Mutating a minibinder against a Cetobacterium DUF309 protein

The target is a DUF309 domain-containing protein from Cetobacterium.

Target sequence: MKNKEKYREFMDTFQIQRDFFKCHEILEEIWIEETKCETRKHVSINLLLIAVGLYHWRNKNYKGAIQVLENSLNNYDEVSKDIERLNIDSKYLKQKVLGAIESLKIKKEYEEIYLPIY

The starting binder, a helical minibinder of 76 residues: MSEEEEKREEEIELERKKREVYKLLEELKSKGSEFSDEAEEFVDKLIKTGKPDALEYVIEKLQIYIGEADHKLENQ

Computed backbone of the complex, before any changes:
């Protein structure tokens, strides 16, 4: 997998530091490098939008978080193999994102979501 | 829908996204964000590509920066 160091930095930033703004910066660098900004159909976009969704939820932007998390599921099944290559359980992650969207619709307070690692 | 109608609708939507990008950029600048110069350069670069996926990403990026600026202002 290309950019192994940047993906590792993303994983640490997401799982440990909980710095979702920085997650977006790291994944943006990956997206630009691997796609040249020509398509959003790339695993880095799906992961970026999940992090941004949590960023919005933690900041109590419920409407923004819902919109971004819903967008994070666009083409999700097409990138599930790439998610799995990061040792992330892609099916369980999708379930967590769907659950977060439902919680956000009732304005439930922010709850931590971690990438489910094998 | 004819091919000409599809092309016309795509052009209308692209222009709408460009207008939204500039509106968000002005909003970010009005908030005094430290990211305003970077954002403007990124907008200038990607708006020239004319690619809808790039414009959609720029819109989301600007919304992130605006959220950060609003958060900082709220905590002053």
């Amino acid at each position: 997998m290309k950019n192994k160091e940047k993906y590792r930095e993303f994983m640490d930033t997401f799982q440990i530091q909980r710095d979702f703004f920085k997650c977006h910066e790291i994944l943006e660098e990956i997206w630009i490098e691997e796609t040249k900004c020509e398509t959003r159909k790339h695993v880095s976009i799906n992961l970026l939008l999940i992090a941004v969704g949590l960023y919005h939820w933690r900041n109590k932007n419920y409407k923004g978080a819902i919109q971004v998390l819903e967008n994070s599921l666009n083409n999700y099944d097409e990138v599930s193999k790439d998610i799995e290559r990061l040792n992330i359980d892609s099916k369980y992650l999708k379930q967590k994102v769907l659950g977060a969207i439902e919680s956000l619709k009732i304005k439930k307070e922010y709850e931590e979501i971690y990438l489910p690692i094998y | 829908m004819s091919e000409e109608e599809e092309k016309r609708e795509e052009e209308i939507e692209l222009e709408r996204k460009k207008r939204e990008v500039y509106k968000l950029l002005e909003e970010l600048k009005s908030k005094g964000s430290e990211f305003s110069d970077e954002a403007e350069e990124f907008v200038d670069k990607l708006i020239k590509t004319g690619k809808p996926d790039a414009l959609e990403y720029v819109i989301e990026k600007l919304q992130i920066y605006i959220g950060e600026a609003d958060h900082k202002l709220e905590n002053q």

The site on the target is largely helical. It offers nonpolar side chains such as Phe21, Trp31, Ile45, Leu48 and Val52, along with the acidic Glu28. One loop contributes Lys36, Cys37, Glu38, Thr39 and Arg40, while another stretch supplies Tyr55, His56, Asn59, Lys60 and Asn61. The binder meets this surface mainly through its third helix.

All structures and binding outcomes here come from computation rather than experiment. Each design mutates the current lead, which at first is the starting binder.

Design 1. Problem: What happens when the binder's third helix takes Tyr65 to Trp and Glu68 to Gly? Solution: The pair is computed to be unfavorable. In the lead, Tyr65 rests against target Phe21 and Glu68 hydrogen bonds to target Tyr55. The mutant cannot be placed reliably, so its contacts are unknown. Tryptophan may be too bulky, and glycine both removes a bonding side chain and tends to loosen helices, but the two effects cannot be separated.

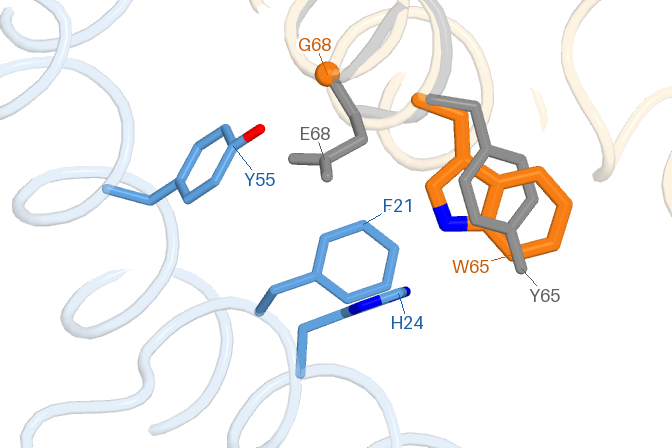
Tyr65 to Trp and Glu68 to Gly are overlaid on the earlier pose near target Phe21, His24 and Tyr55, with old side chains gray, new ones orange and target residues blue. Each close-up shows one of several predicted models, with close polar atoms joined by dashes; only those that persist from model to model count as bonds in the text.

Design 2. Problem: How does the binder fare with Tyr57 to Ala and Glu60 to Asp, also in helix 3? Solution: These mutations are expected to reduce affinity. Tyr57 hydrogen bonds to target Glu28 and lies against target Trp31, Ile45 and Leu48. Glu60 forms a salt bridge with target Arg40 and a hydrogen bond with target Asn71. No dependable model of the mutant complex emerges, but losing the ring and shortening the acid could undermine both sets of contacts.

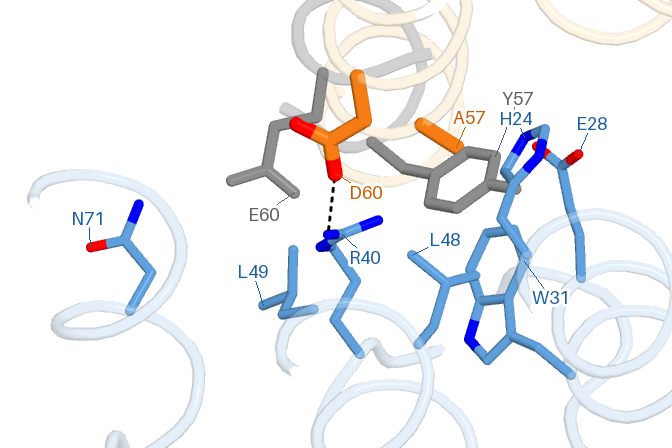
Tyr57 to Ala and Glu60 to Asp appear with target Glu28, Trp31, Arg40 and Asn71.

Design 3. Problem: What follows from Asp53 to Lys, a charge reversal early in helix 3? Solution: The calculation favors it, and it becomes the current lead. Asp53 touched target Thr39 and Arg40, hydrogen bonding to the latter's backbone. Lysine gives up that bond but also reaches target Glu38, whose negative charge probably suits it better than it suits an acid. Nearby, binder Lys51 gains a hydrogen bond to the backbone of target Lys36, binder Leu46 shifts from target Cys37 to Ile32, and binder Glu56 loses its salt bridge with target Arg40.

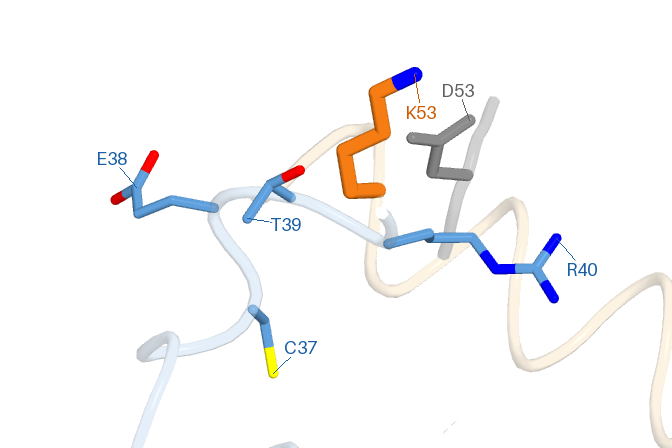
Asp53 to Lys is shown beside target Cys37, Glu38, Thr39 and Arg40.

Design 4. Problem: What is the effect of Glu6 to Lys in helix 1 together with Lys53 to Glu? Solution: This design is disfavored by the calculation. Neither residue at position 6 has a lasting contact with the target. Glu53 touches target Glu38, Thr39 and Arg40 just as lysine did, so repulsion from Glu38 is a plausible cause, although an indirect effect of Lys6 remains possible.

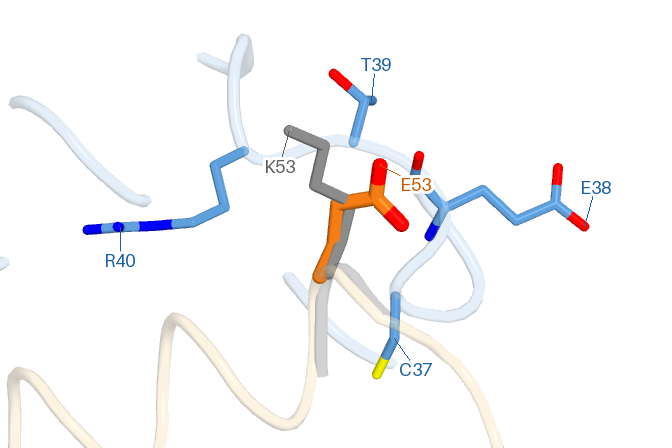
Lys53 to Glu is drawn with the target loop from Cys37 to Arg40.

Design 5. Problem: How does His71 to Asn, late in helix 3, compare with the current lead? Solution: Affinity is expected to fall. His71 sits against target Asn61, whereas asparagine only grazes target Asn59, Lys60 and Asn61. Binder Lys53 also loses contact with target Thr39. The small amide seems to cover this patch less well than the histidine ring.

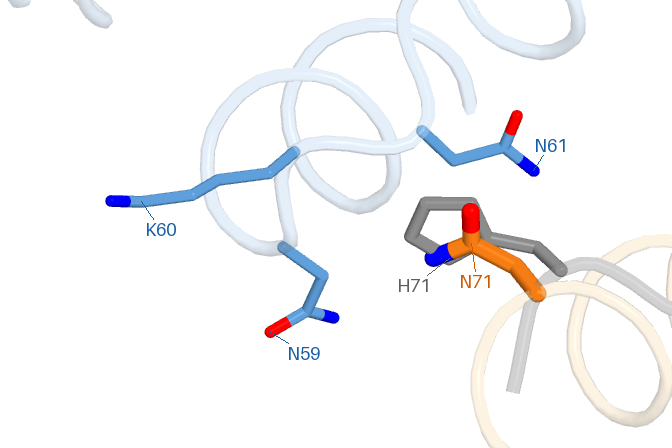
His71 to Asn appears near target Asn59, Lys60 and Asn61.

Design 6. Problem: What comes of Phe35 to His in helix 2 combined with Lys53 to Val? Solution: The combination is computed to be strongly favorable, and both mutations enter the current lead. His35 keeps phenylalanine's contact with target Phe21. Val53 retains target Glu38, Thr39 and Arg40 and adds target Trp31 and Cys37, while binder Ile64 trades target Val52 for His56. A compact hydrophobic side chain plausibly suits the nonpolar part of the loop, though histidine may share the credit.

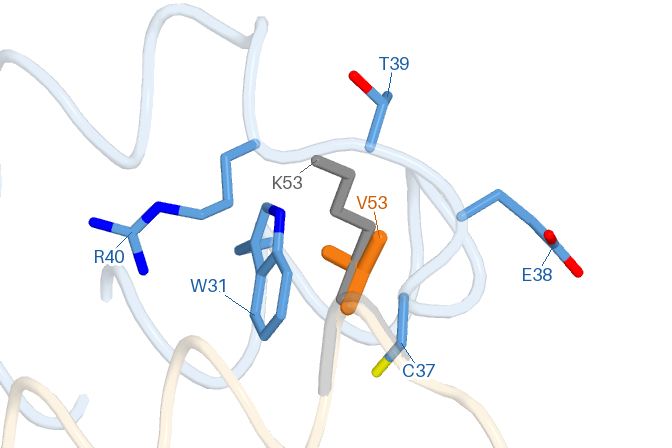
Lys53 to Val is shown with target Trp31 and Cys37 through Arg40.

Design 7. Problem: What does shortening Glu68 to Asp do? Solution: It is expected to reduce affinity sharply. Glu68 hydrogen bonds to target Tyr55 and touches target His56, and aspartate keeps only the latter contact. Binder Glu60 also loses its bond to target Asn71, though binder His71 gains contact with target Lys60. Since the charge is unchanged, reach is probably what matters.

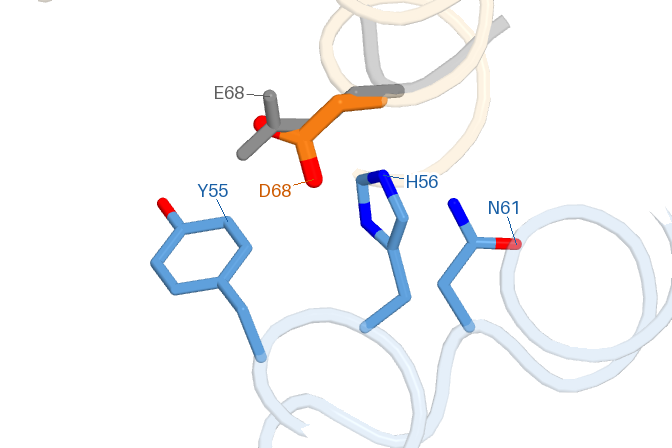
Glu68 to Asp is drawn beside target Tyr55, His56 and Asn61.

Design 8. Problem: How does the calculation judge Gly67 to Ser in helix 3? Solution: The mutation is disfavored. Glycine hardly meets target Asn61, while serine hydrogen bonds to it, and binder Ile64 regains target Val52. However, binder Leu46 leaves target Ile32, and binder Lys61 loses its hydrogen bond and packing with target His24. These losses may outweigh the new bond.

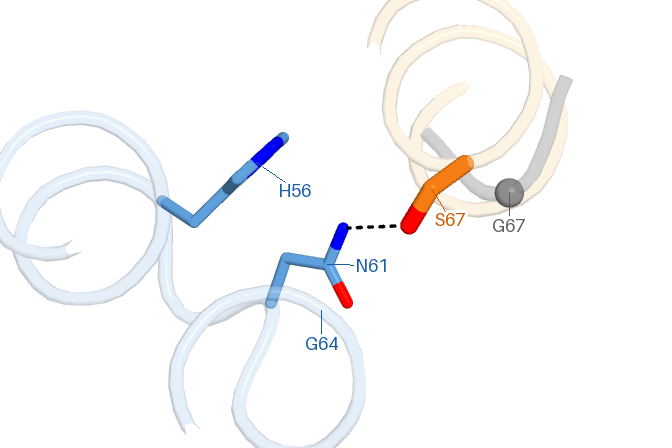
Gly67 to Ser appears with target His56, Asn61 and Gly64.

Design 9. Problem: What results from Val53 to Asp with Tyr65 to Phe? Solution: Together they are computed to be highly unfavorable. Asp53 restores the bond to the backbone of target Arg40 but gives up target Trp31 and Cys37. Phe65 only brushes target Phe21, against which tyrosine packed. Binder Ile64 picks up target Val52, yet poorer nonpolar packing at either mutated position could explain the decline.

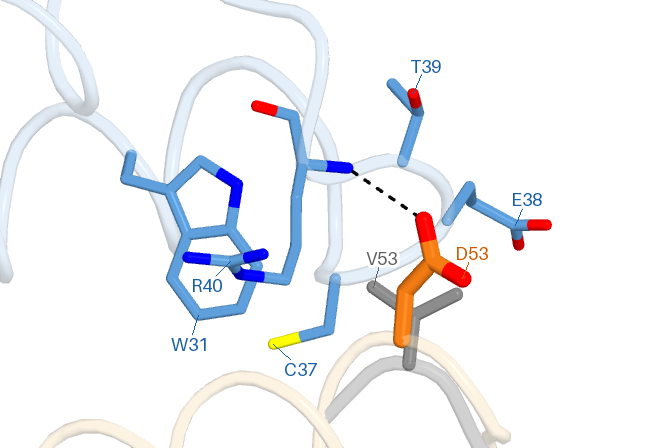
Val53 to Asp is shown near target Trp31, Cys37, Glu38 and Arg40.

Design 10. Problem: Where do Glu68 to Met and His71 to Glu leave the binder? Solution: A large reduction in affinity is expected. Met68 touches target His56 but lacks glutamate's hydrogen bond to target Tyr55. Glu71 keeps histidine's contact with target Asn61 and adds a bond to the backbone of target Tyr62, while binder Ile64 loses target His56. The missing Tyr55 bond echoes design 7, though either mutation could contribute.

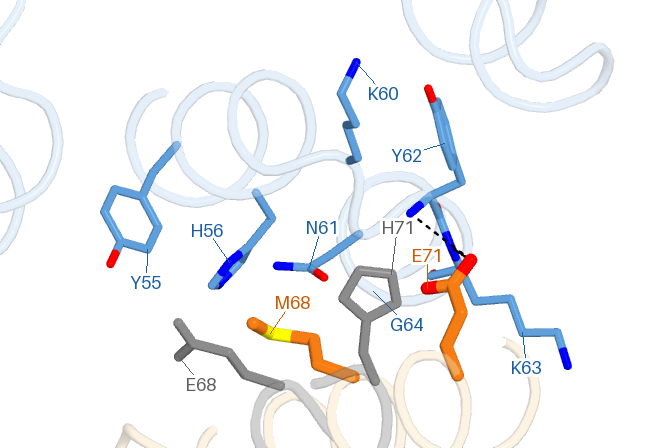
Glu68 to Met and His71 to Glu are drawn with target Tyr55, His56, Asn61 and Tyr62.

Design 11. Problem: What happens with Ile64 to Lys, midway along helix 3? Solution: The calculation strongly disfavors it. Ile64 lies against target His56 and Val68, and the lysine mutant has no trustworthy placement. A likely reason is the cost of stripping water from a charged group to put it against a largely nonpolar surface.

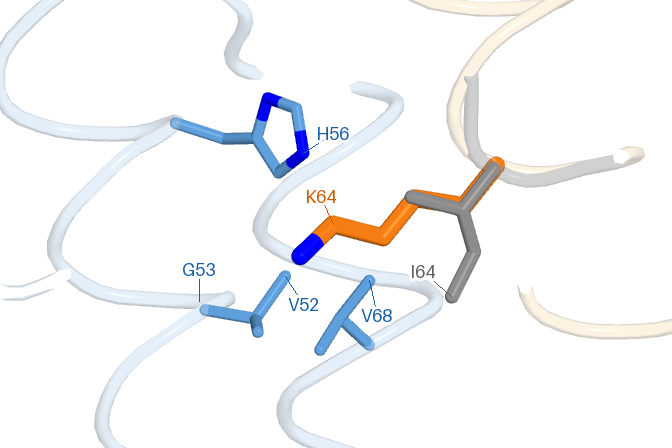
Ile64 to Lys is overlaid on the earlier pose with target Val52, Gly53, His56 and Val68.

Design 12. Problem: How do Ala54 to Ser and His71 to Met, at opposite ends of helix 3, fare? Solution: They are computed to be very unfavorable. Position 54 still touches target Cys37 and position 71 still touches target Asn61, so the contacts do not explain the result. Serine's weaker preference for helices and the loss of histidine's polar ring are both possibilities.

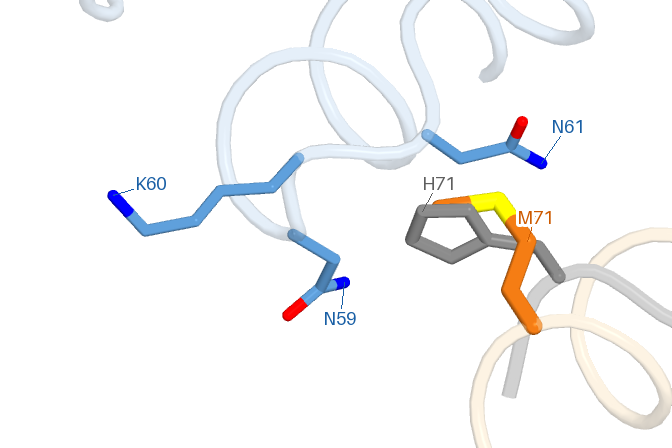
His71 to Met appears beside target Asn59, Lys60 and Asn61.

Design 13. Problem: What is the outcome of Tyr57 to Phe plus His71 to Thr? Solution: This pair is expected to reduce affinity greatly. Phe57 preserves the packing against target Glu28, Trp31, Ile45 and Leu48 but has no hydroxyl to bond with Glu28. Thr71 replaces histidine's packing against target Asn61 with a hydrogen bond. The tyrosine hydroxyl may well matter, but this design does not isolate it.

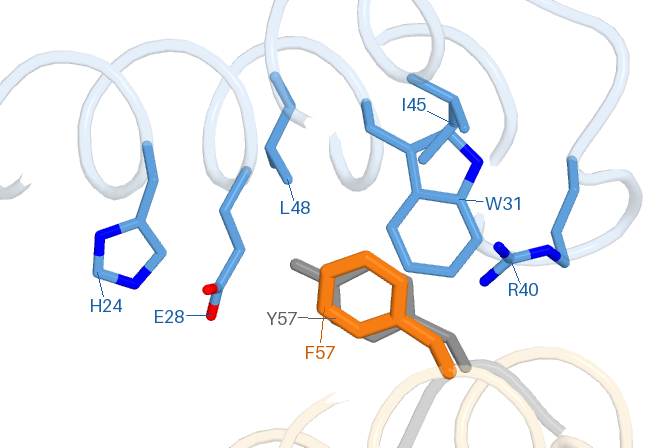
Tyr57 to Phe is shown among target Glu28, Trp31, Ile45 and Leu48.

Design 14. Problem: What if Leu46 to Met in helix 2 accompanies Gly67 to Ser? Solution: The pair is expected to enhance affinity, and both mutations join the current lead. Met46 contacts target Cys37 where leucine contacted target Ile32, and Ser67 again bonds to target Asn61. Binder Phe42 now settles against target Glu28 and Ile32. Binder Lys61 again loses target His24, and the binder's own Glu38 lies near target Glu28 instead of Glu25. Because Ser67 alone is disfavored on the same background, methionine makes the difference here, perhaps by letting helix 2 pack more broadly.

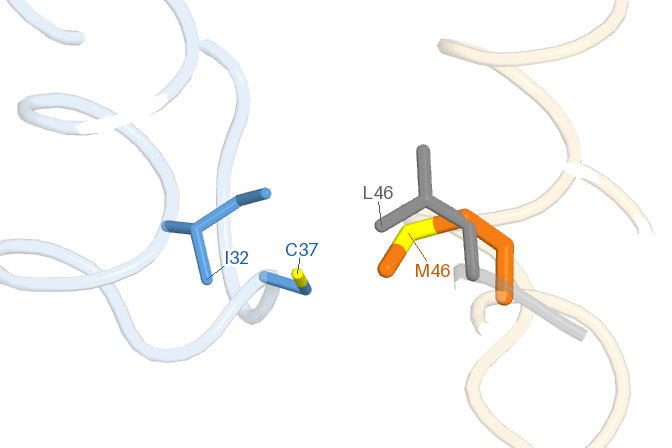
Leu46 to Met is drawn with target Ile32 and Cys37.

Design 15. Problem: How does the current lead respond to Tyr57 to Val and His71 to Asn? Solution: The result is heavily disfavored by the calculation. Of tyrosine's partners, Val57 keeps only target Trp31. His71, which in this lead bonds to the backbone of target Asn59 and rests on target Lys60 and Asn61, gives way to an asparagine that merely skims Asn59. Both replacements appear too small for their sites.

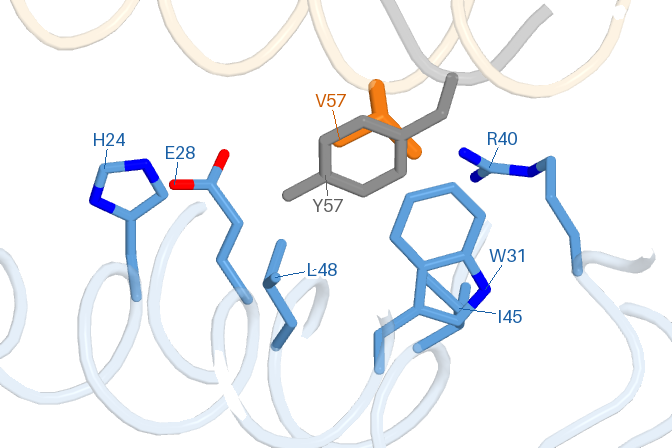
Tyr57 to Val appears with target Glu28, Trp31, Ile45 and Leu48.

Design 16. Problem: What follows from Lys51 to Leu, in the loop before helix 3, with Tyr57 to Asp? Solution: These mutations are computed to be strongly unfavorable. Leu51 still touches target Cys37 but loses lysine's salt bridge to target Glu38 and its bond to the backbone of target Lys36. Asp57 gains a salt bridge with target Arg40, yet abandons target Ile45 and Leu48 and faces target Glu28 with a like charge instead of a hydrogen bond. Among other shifts, binder Lys61 pairs with target Glu25 and binder Glu60 loses target Asn71. The new salt bridges apparently cannot repay the losses.

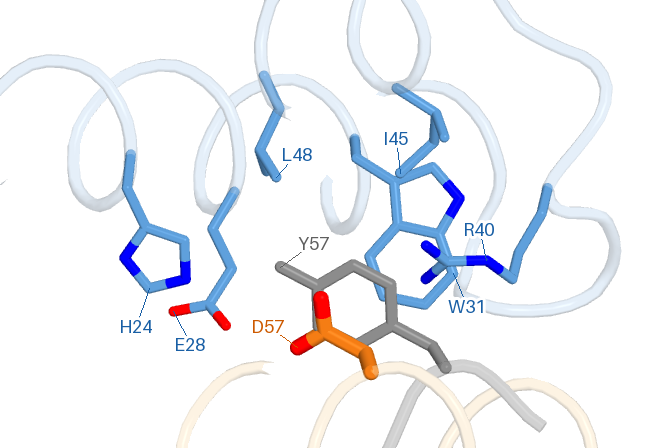
Tyr57 to Asp is shown near target Glu28, Trp31, Arg40 and Leu48.

Design 17. Problem: What do Lys51 to Glu and Val53 to Asp do together? Solution: They are expected to reduce affinity. Glu51 turns the salt bridge with target Glu38 into a meeting of like charges and drops the bond to target Lys36. Asp53 bonds to the backbone of target Arg40 but loses target Trp31, Cys37 and Glu38, and binder Ala54 also leaves Cys37. Repulsion and thinner packing probably both contribute.

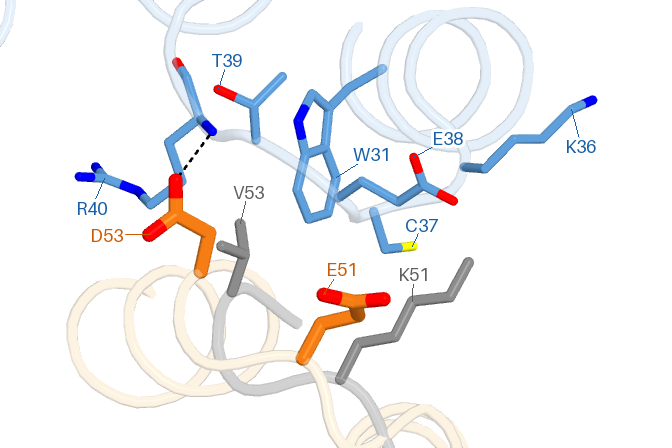
Lys51 to Glu and Val53 to Asp are drawn with target Trp31 and Lys36 through Arg40.

The best overall is design 14, computed to be far more favorable than the starting binder. It carries Phe35 to His, Leu46 to Met, Asp53 to Val and Gly67 to Ser.

Final sequence: MSEEEEKREEEIELERKKREVYKLLEELKSKGSEHSDEAEEFVDKMIKTGKPVALEYVIEKLQIYISEADHKLENQ

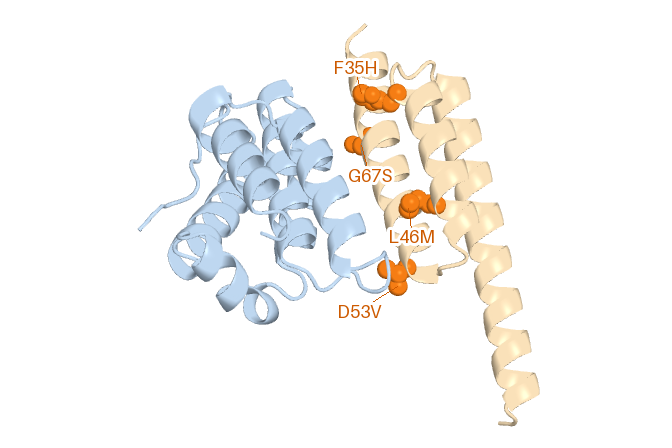
The whole final complex shows the target in pale blue and the binder in pale orange, with side chains that differ from the start as orange spheres.

Against this target, the predictions favor a third helix that combines nonpolar packing with well-placed polar groups. Binder Tyr57 offers a ring to target Trp31, Ile45 and Leu48 and a hydroxyl to target Glu28. Binder Ile64 supplies a hydrophobic side chain for target Val52 and Val68, binder Glu68 has the length to reach target Tyr55, and binder His71 covers target Asn59 to Asn61. Single mutations support the choices at 64, 68 and 71. The case for Tyr57 rests on paired mutations, as does that for binder Glu60 at target Arg40 and binder Tyr65 at target Phe21.

Around target Cys37 and Glu38, the predictions favor a binder with a positive charge at 51, a compact hydrophobic residue at 53 and methionine at 46, the last tested only alongside Ser67. They disfavor designs with acids at 51 or 53, lysine at 64, or shorter side chains at 57, 68 and 71. They also caution against adding a hydrogen bond or salt bridge at the expense of existing packing.